# A minibinder against a Streptomyces protease inhibitor

Our target is a subtilase-type protease inhibitor from Streptomyces. The site is a patch of beta sheet with its adjoining loops, and we approach it through variants of a 69-residue minibinder.

Target sequence: MIISTVARRLAAASLTAAALAAPLLMSPTAHADSPESTLFLTVSGSENTWIRGIALQCPATSQGHHPKAAEACAALDEAGGDVDRLPGNPHLCPLIYDPVTVTAKGMYDGDTVDWQRTYPNACAMEAAAGPVFEF

Starting design: MFPVNLREVSQEEFIDTMGEIMRKEEVEVSVVEEGGFIYILPGSDEEVERLRRRFLEELRRVRERRRRQ

Here is the predicted structure of the unmutated complex.
Amino acid sequence: MIISTVARRLAAASLTAAALAAPLLMSPTAHADSPESTLFLTVSGSENTWIRGIALQCPATSQGHHPKAAEACAALDEAGGDVDRLPGNPHLCPLIYDPVTVTAKGMYDGDTVDWQRTYPNACAMEAAAGPVFEF
Amino acid sequence: MFPVNLREVSQEEFIDTMGEIMRKEEVEVSVVEEGGFIYILPGSDEEVERLRRRFLEELRRVRERRRRQ
């Protein structure tokens, strides 16, 4: 008798409901494993005497070149992609004037980033910006 | 690796060109300067020629944009 009841319910209920739910989950751009953010970062000396640069992908990838990629991405996430809001690594610095200029250009979370700041020395830059520019 | 001559491409043009590339695609690179050249170091040898062509394409667009300003 239970089997007969199941057959009745089976025809009416379960099969149709299950089929309808599955297609709606197709919307998951689940393919999206591309980094959501890609930045080109530079550090340069006074009067453009030297430059170094690196790409940063966020979320960090195992093949990334940035030596502190995971920490840098975490710091950017905490700041909401606003380089001026980076938590940094606060510490005391000497009063030496040997300016460094940093840039960040590219995309963060779908928004264009075009940012530049000059610091009085590398120590001040590291204190203000932390791991993002430590490469 | 892919060298960029600073007598032919300014540091500012270089930075802007790389920024435009990052807006459009995922590229793993590191960059160092030595002896008047910027050396672009992609993640693999297979990427060197592709990145060189990409850089030259974007550099042309950056220069065109600046001429109109």
């Amino acid at each position: 008798m239970i089997i007969s009841t199941v057959a009745r319910r089976l025809a009416a209920a379960s099969l149709t409901a299950a089929a309808l739910a599955a297609p709606l989950l197709m919307s998951p751009t689940a393919h999206a494993d591309s980094p959501e953010s890609t930045l080109f970062l530079t550090v340069s000396g006074s009067e453009n005497t030297w430059i170094r640069g690196i790409a940063l992908q966020c979320p960090a990838t195992s093949q990334g070149h940035h030596p502190k990629a995971a920490e840098a991405c975490a710091a950017l996430d905490e700041a909401g992609g606003d380089v001026d809001r980076l938590p940094g690594n606060p510490h005391l610095c000497p009063l030496i004037y040997d300016p460094v200029t940093v840039t960040a250009k590219g995309m963060y979370d779908g928004d264009t980033v075009d940012w530049q700041r000059t610091y009085p020395n590398a120590c001040a830059m590291e204190a203000a910006a932390g791991p993002v520019f430590e490469f | 690796m892919f060298p960029v001559n600073l007598r032919e491409v300014s540091q500012e043009e270089f930075i802007d060109t790389m920024g435009e590339i990052m807006r459009k695609e995922e590229v793993e690179v590191s960059v160092v300067e030595e002896g008047g050249f910027i050396y672009i170091l992609p993640g693999s040898d297979e990427e060197v020629e592709r990145l060189r062509r990409r850089f030259l394409e974007e550099l042309r667009r950056v220069r065109e944009r600046r001429r109109r300003q």

Every structure and effect on binding here is computed, not measured.

The binder's first helix lies across target Phe40, Thr42 and Lys105, while its second strand pairs with the backbone of target Ile51, Gly53 and Ala55. Each round makes one replacement in the reference, the best design so far.

## The loop and the helix

We begin with E28L. The binder's loop glutamate touches target Gln57 and Gly64 and hydrogen-bonds to the backbone of His65. Predicted binding is reduced. Leucine rests against target Gln57 and Gln63 but cannot make that hydrogen bond, which probably explains the cost.

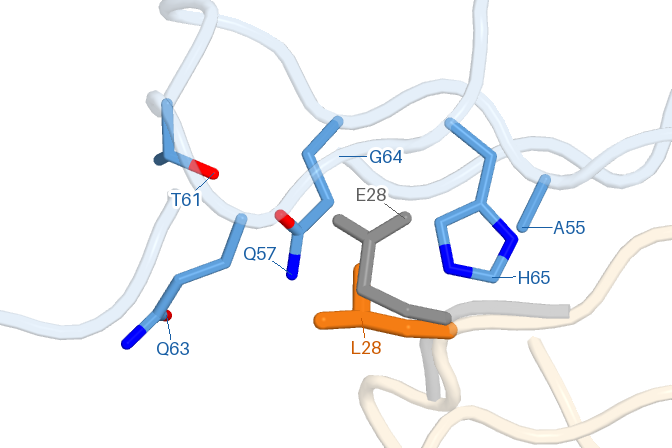
E28L, with the old side chain gray, the new one orange, and target residues including Gln57, Gln63 and His65 blue. The close-ups each come from a single predicted structure, whose polar contacts are dashed; the text goes by what most predictions agree on, which may be fewer bonds.

F14W enlarges a helix residue that sits against target Phe40. By the model, this variant is far less likely to bind. It cannot be placed reliably on the target, so we can only infer that the larger ring does not fit.

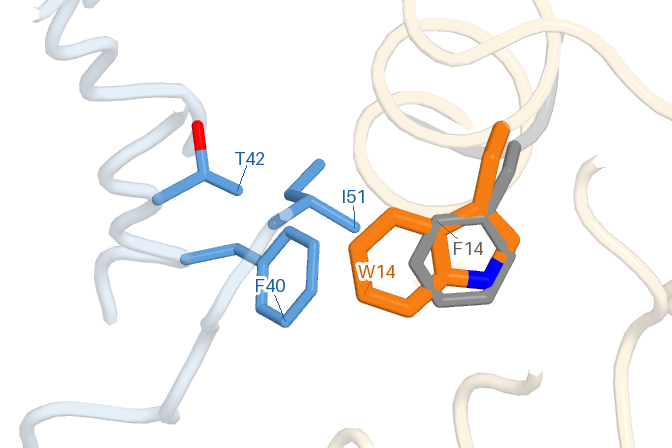
F14W near target Phe40, Thr42 and Ile51.

## The strands around target Ile51

E33P replaces a second-strand glutamate that touches target Ile51 and bonds to its backbone through both main chain and side chain. The change is predicted to destabilize the complex. Proline keeps the contact but loses the bonds, as expected without an amide hydrogen or polar side chain. A new bond from binder Gln11 to target Asn48 apparently cannot compensate.

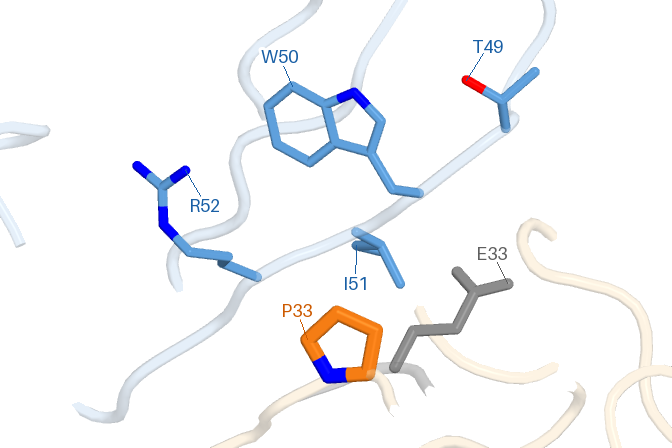
E33P beside target Thr49, Trp50 and Ile51.

On the third strand, I38W changes another neighbor of target Ile51. It is predicted to be harmful. Tryptophan still reaches Ile51, but binder Val29 leaves target Phe40 and binder Glu33 loses its side-chain bond, suggesting that the bulky ring shifts the paired strand.

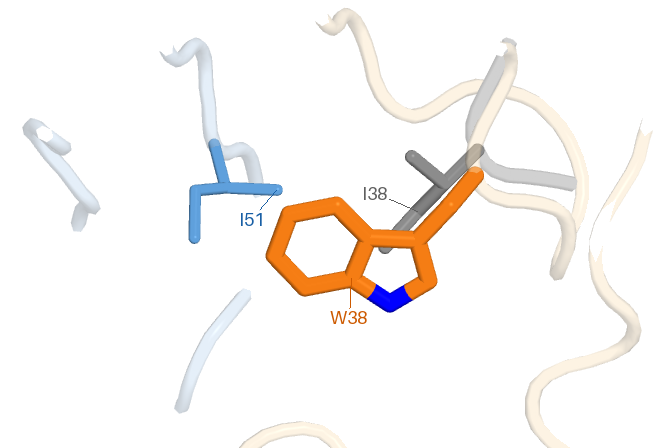
I38W with target Ile51.

E33Q turns the glutamate bonded to target Ile51 into an amide. Predicted binding is improved, and this becomes the reference. Glutamine keeps those bonds, adds one to the backbone of target Thr49 and lies against Trp50, although binder Ser30 loses a backbone bond to target His65. The likely advantage is that an amide can donate hydrogen bonds to backbone carbonyls.

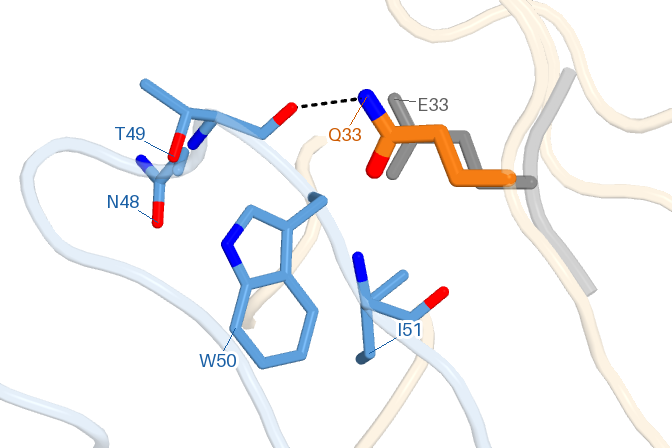
E33Q among target Asn48, Thr49, Trp50 and Ile51.

V31L lengthens a second-strand valine that touches target Phe40 and Gly53 and pairs with the Gly53 backbone. This is predicted to be strongly deleterious. Leucine retains all of that and also reaches target Ile51 and Arg52, so the contacts alone do not explain the result. Perhaps the space suits only a compact, beta-branched side chain.

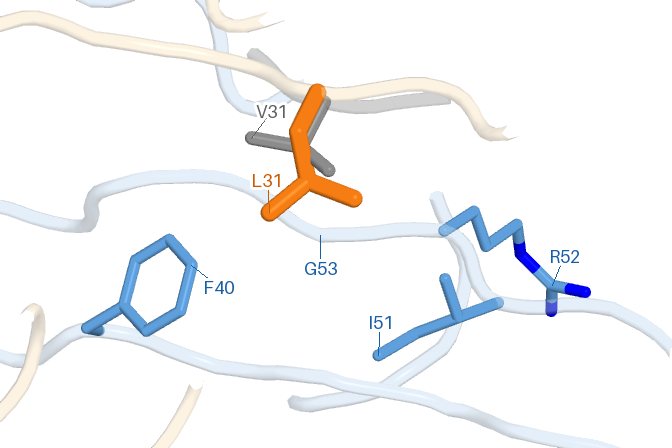
V31L with target Phe40, Ile51, Arg52 and Gly53.

## The loop and the flanks of the sheet

E26R reverses the charge of a loop residue that, in this reference, touches target Gln57 and lies near Glu36. The replacement is predicted to be beneficial, and we carry it forward. Arginine forms a salt bridge with target Glu36 and a hydrogen bond with Gln57, while binder Ser30 regains bonds to target His65. Relief of charge repulsion is a plausible cause.

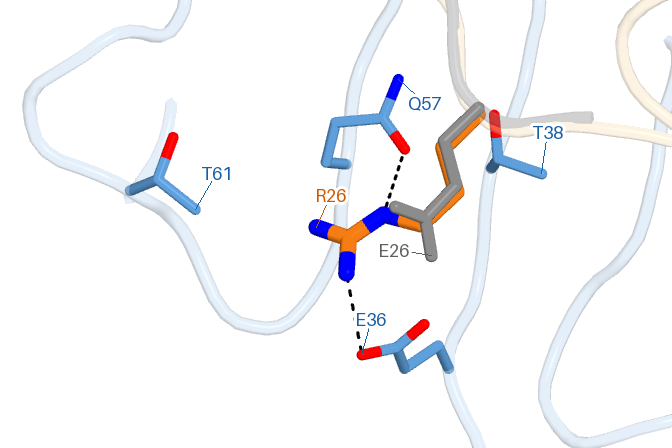
E26R near target Glu36, Thr38 and Gln57.

V32E puts a charge on the second strand, where valine only grazes target Ile51. Predicted binding is unchanged, so valine stays. Glutamate makes equally little contact, suggesting that this side chain points mostly away from the target.

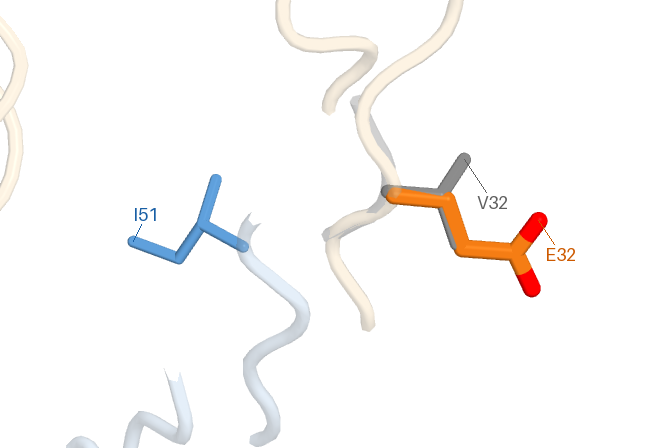
V32E with target Ile51.

With I38R we revisit the third-strand isoleucine against target Ile51. The change is predicted to be neutral and is not kept. Arginine preserves the contact, though binder Gln33 loses its side-chain bond to Ile51. A flexible chain may adapt here where tryptophan's rigid ring cannot.

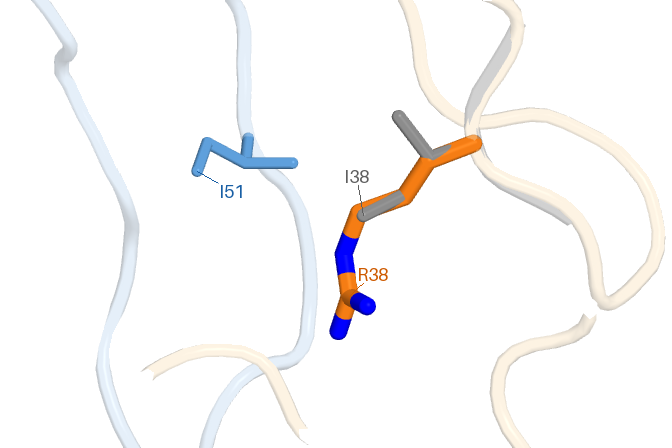
I38R beside target Ile51.

E28P replaces the loop glutamate, which now touches target Gln57 and Gly64 without bonding to His65. It is predicted to be harmless, and the reference stands. Proline settles against target Gln63 and His65. Unlike the earlier leucine, it has no hydrogen bond to forfeit, which may explain the difference.

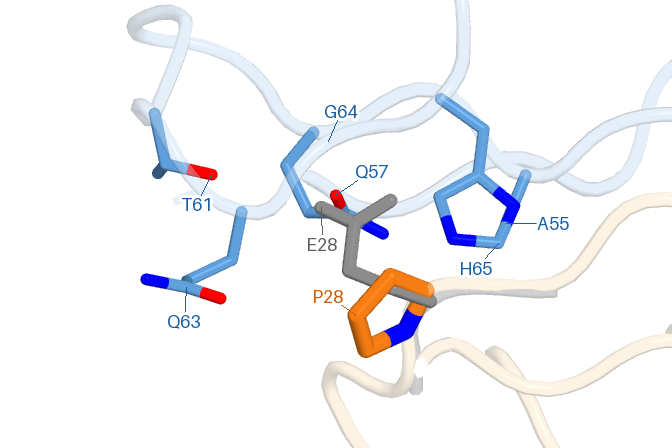
E28P near target Gln57, Gln63, Gly64 and His65.

## The strand pairing and the strand behind it

V29N alters a valine that contacts target Phe40 and pairs with the Ala55 backbone. The model makes this variant less likely to bind. Asparagine keeps the pairing but loses Phe40, and binder Val27 loses its bond to target Gln57. A polar amide is probably a poor partner for the aromatic ring.

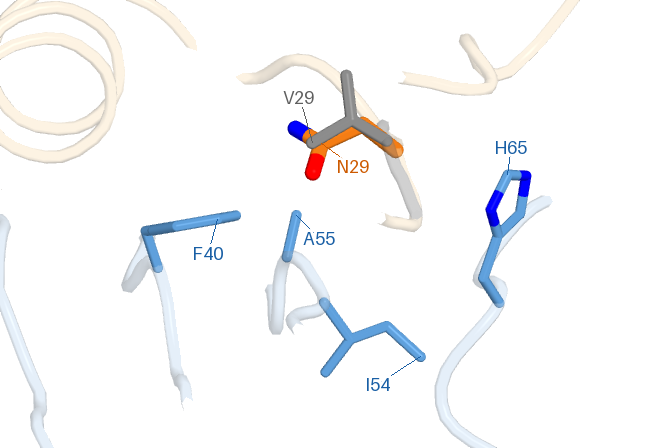
V29N with target Phe40, Ile54 and Ala55.

I40V trims a third-strand isoleucine that has no persistent contact with the target. It is predicted to stabilize the complex, and it joins the reference. Valine makes no lasting contact either, but binder Gln11 and Glu28 gain bonds to the backbones of target Asn48 and His65, respectively. Binder Ser30 trades a bond to His65 for contact with target Ile54. The effect seems indirect, perhaps through the binder's own packing.

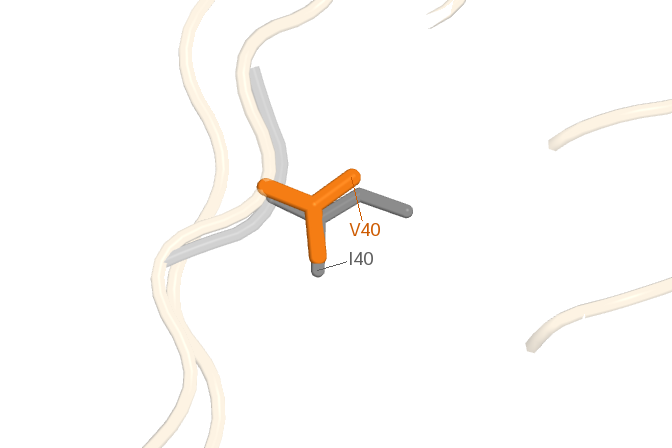
I40V, with no target residue close enough to be drawn.

V32S shrinks the valine that now brushes target Ile51 and Arg52. Predicted binding is unchanged, and we keep valine. Serine is just as peripheral, and binder Gln11 loses its bond to target Asn48 without evident cost.

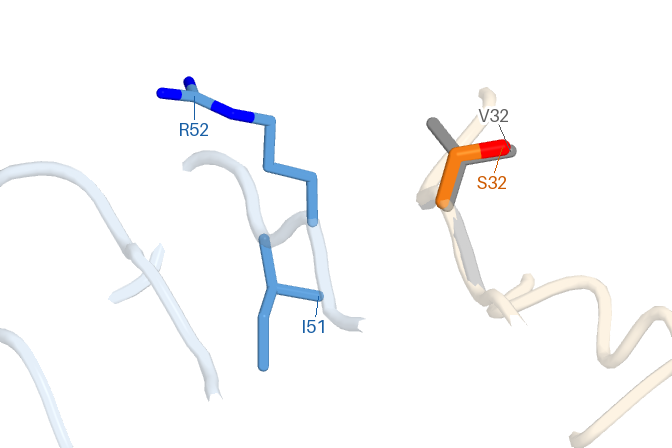
V32S beside target Ile51 and Arg52.

V31Q puts a longer, polar side chain where valine meets target Phe40 and Gly53. This is predicted to destabilize the complex severely. No trustworthy binding arrangement emerges. Together with leucine, it suggests that this position has little room for extra length.

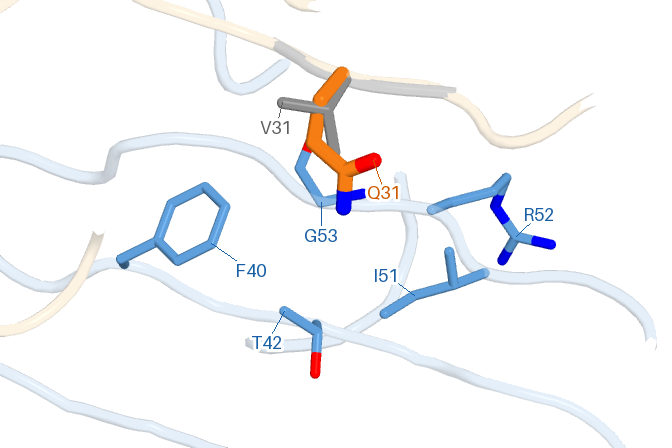
V31Q among target Phe40, Thr42, Ile51 and Gly53.

V32L offers a larger hydrophobic group in place of the valine skimming target Ile51 and Arg52. It is predicted to be neutral, leaving the reference as it is. Leucine hardly engages them either, which fits a position with little side-chain preference.

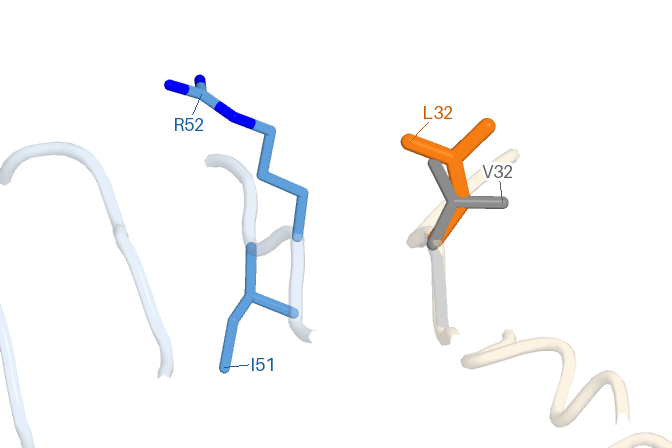
V32L near target Ile51 and Arg52.

## The aromatic contacts and the rim

Q33F replaces the glutamine that lies against target Trp50 and Ile51 and bonds to the backbones of Thr49 and Ile51. Predicted binding is greatly reduced. Phenylalanine still touches Trp50 and Ile51, but the hydrogen bonds disappear, including the main-chain pairing. As with proline, nonpolar contact seems no substitute for them.

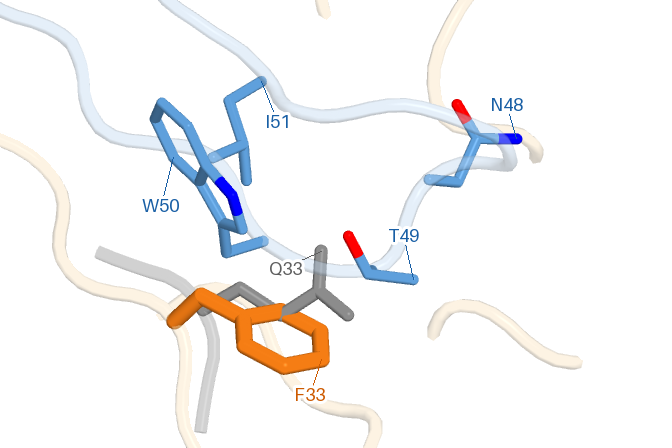
Q33F with target Thr49, Trp50 and Ile51.

F14S removes the helix's aromatic ring from its place against target Phe40. The change is predicted to be very harmful. The model finds no dependable placement for the binder. Serine is presumably too small and polar to cover Phe40, whereas tryptophan may be too large.

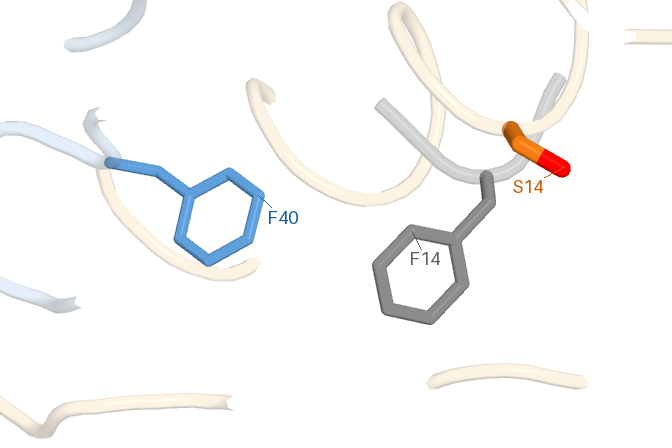
F14S laid onto the earlier design's pose, with target Phe40.

R26N shortens the loop arginine, which in this reference bonds to target Gln57 but shows no salt bridge. By the model, the variant is about as likely to bind, so arginine stays. Asparagine touches target Pro35 and bonds to Thr38. Since an uncharged residue serves equally well, the earlier gain probably owes more to removing glutamate than to adding a positive charge.

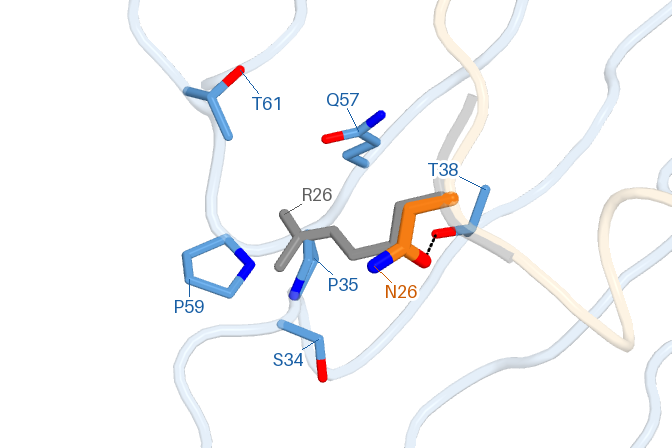
R26N near target Pro35, Thr38 and Gln57.

## The whole interface

The best design carries E33Q, E26R and I40V. Its interface is modelled with confidence, and predicted binding is greatly improved over the start.

Final design: MFPVNLREVSQEEFIDTMGEIMRKERVEVSVVQEGGFIYVLPGSDEEVERLRRRFLEELRRVRERRRRQ

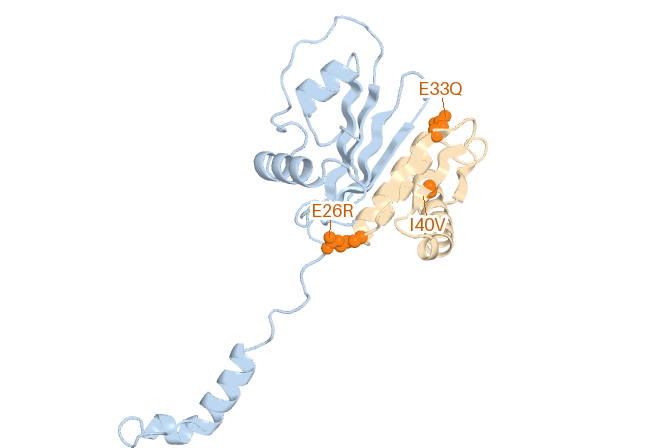
The final complex, with the target pale blue, the binder pale orange and side chains that differ from the start as orange spheres.

So what does this target want? The predictions favor a closely fitted hydrophobic cover for target Phe40, made of binder Phe14, Val29 and Val31, with Met18 and Met22 alongside. They also favor intact backbone pairing from binder positions 29, 31 and 33 to target Ala55, Gly53 and Ile51, with glutamine at 33 reaching the backbone of target Thr49. Binder Ile15 and Asp16 meet target Lys105, though no round tests them.

Elsewhere on the binder, the predictions favor an uncharged polar or positive residue at 26 and valine at 40. Position 32 tolerates every replacement tried, 38 accepts isoleucine or arginine, and 28 accepts glutamate or proline. They argue against a much smaller or larger residue at 14, a longer one at 31, a polar one at 29, leucine at 28, a bulky ring at 38, and anything at 33 that gives up the backbone pairing.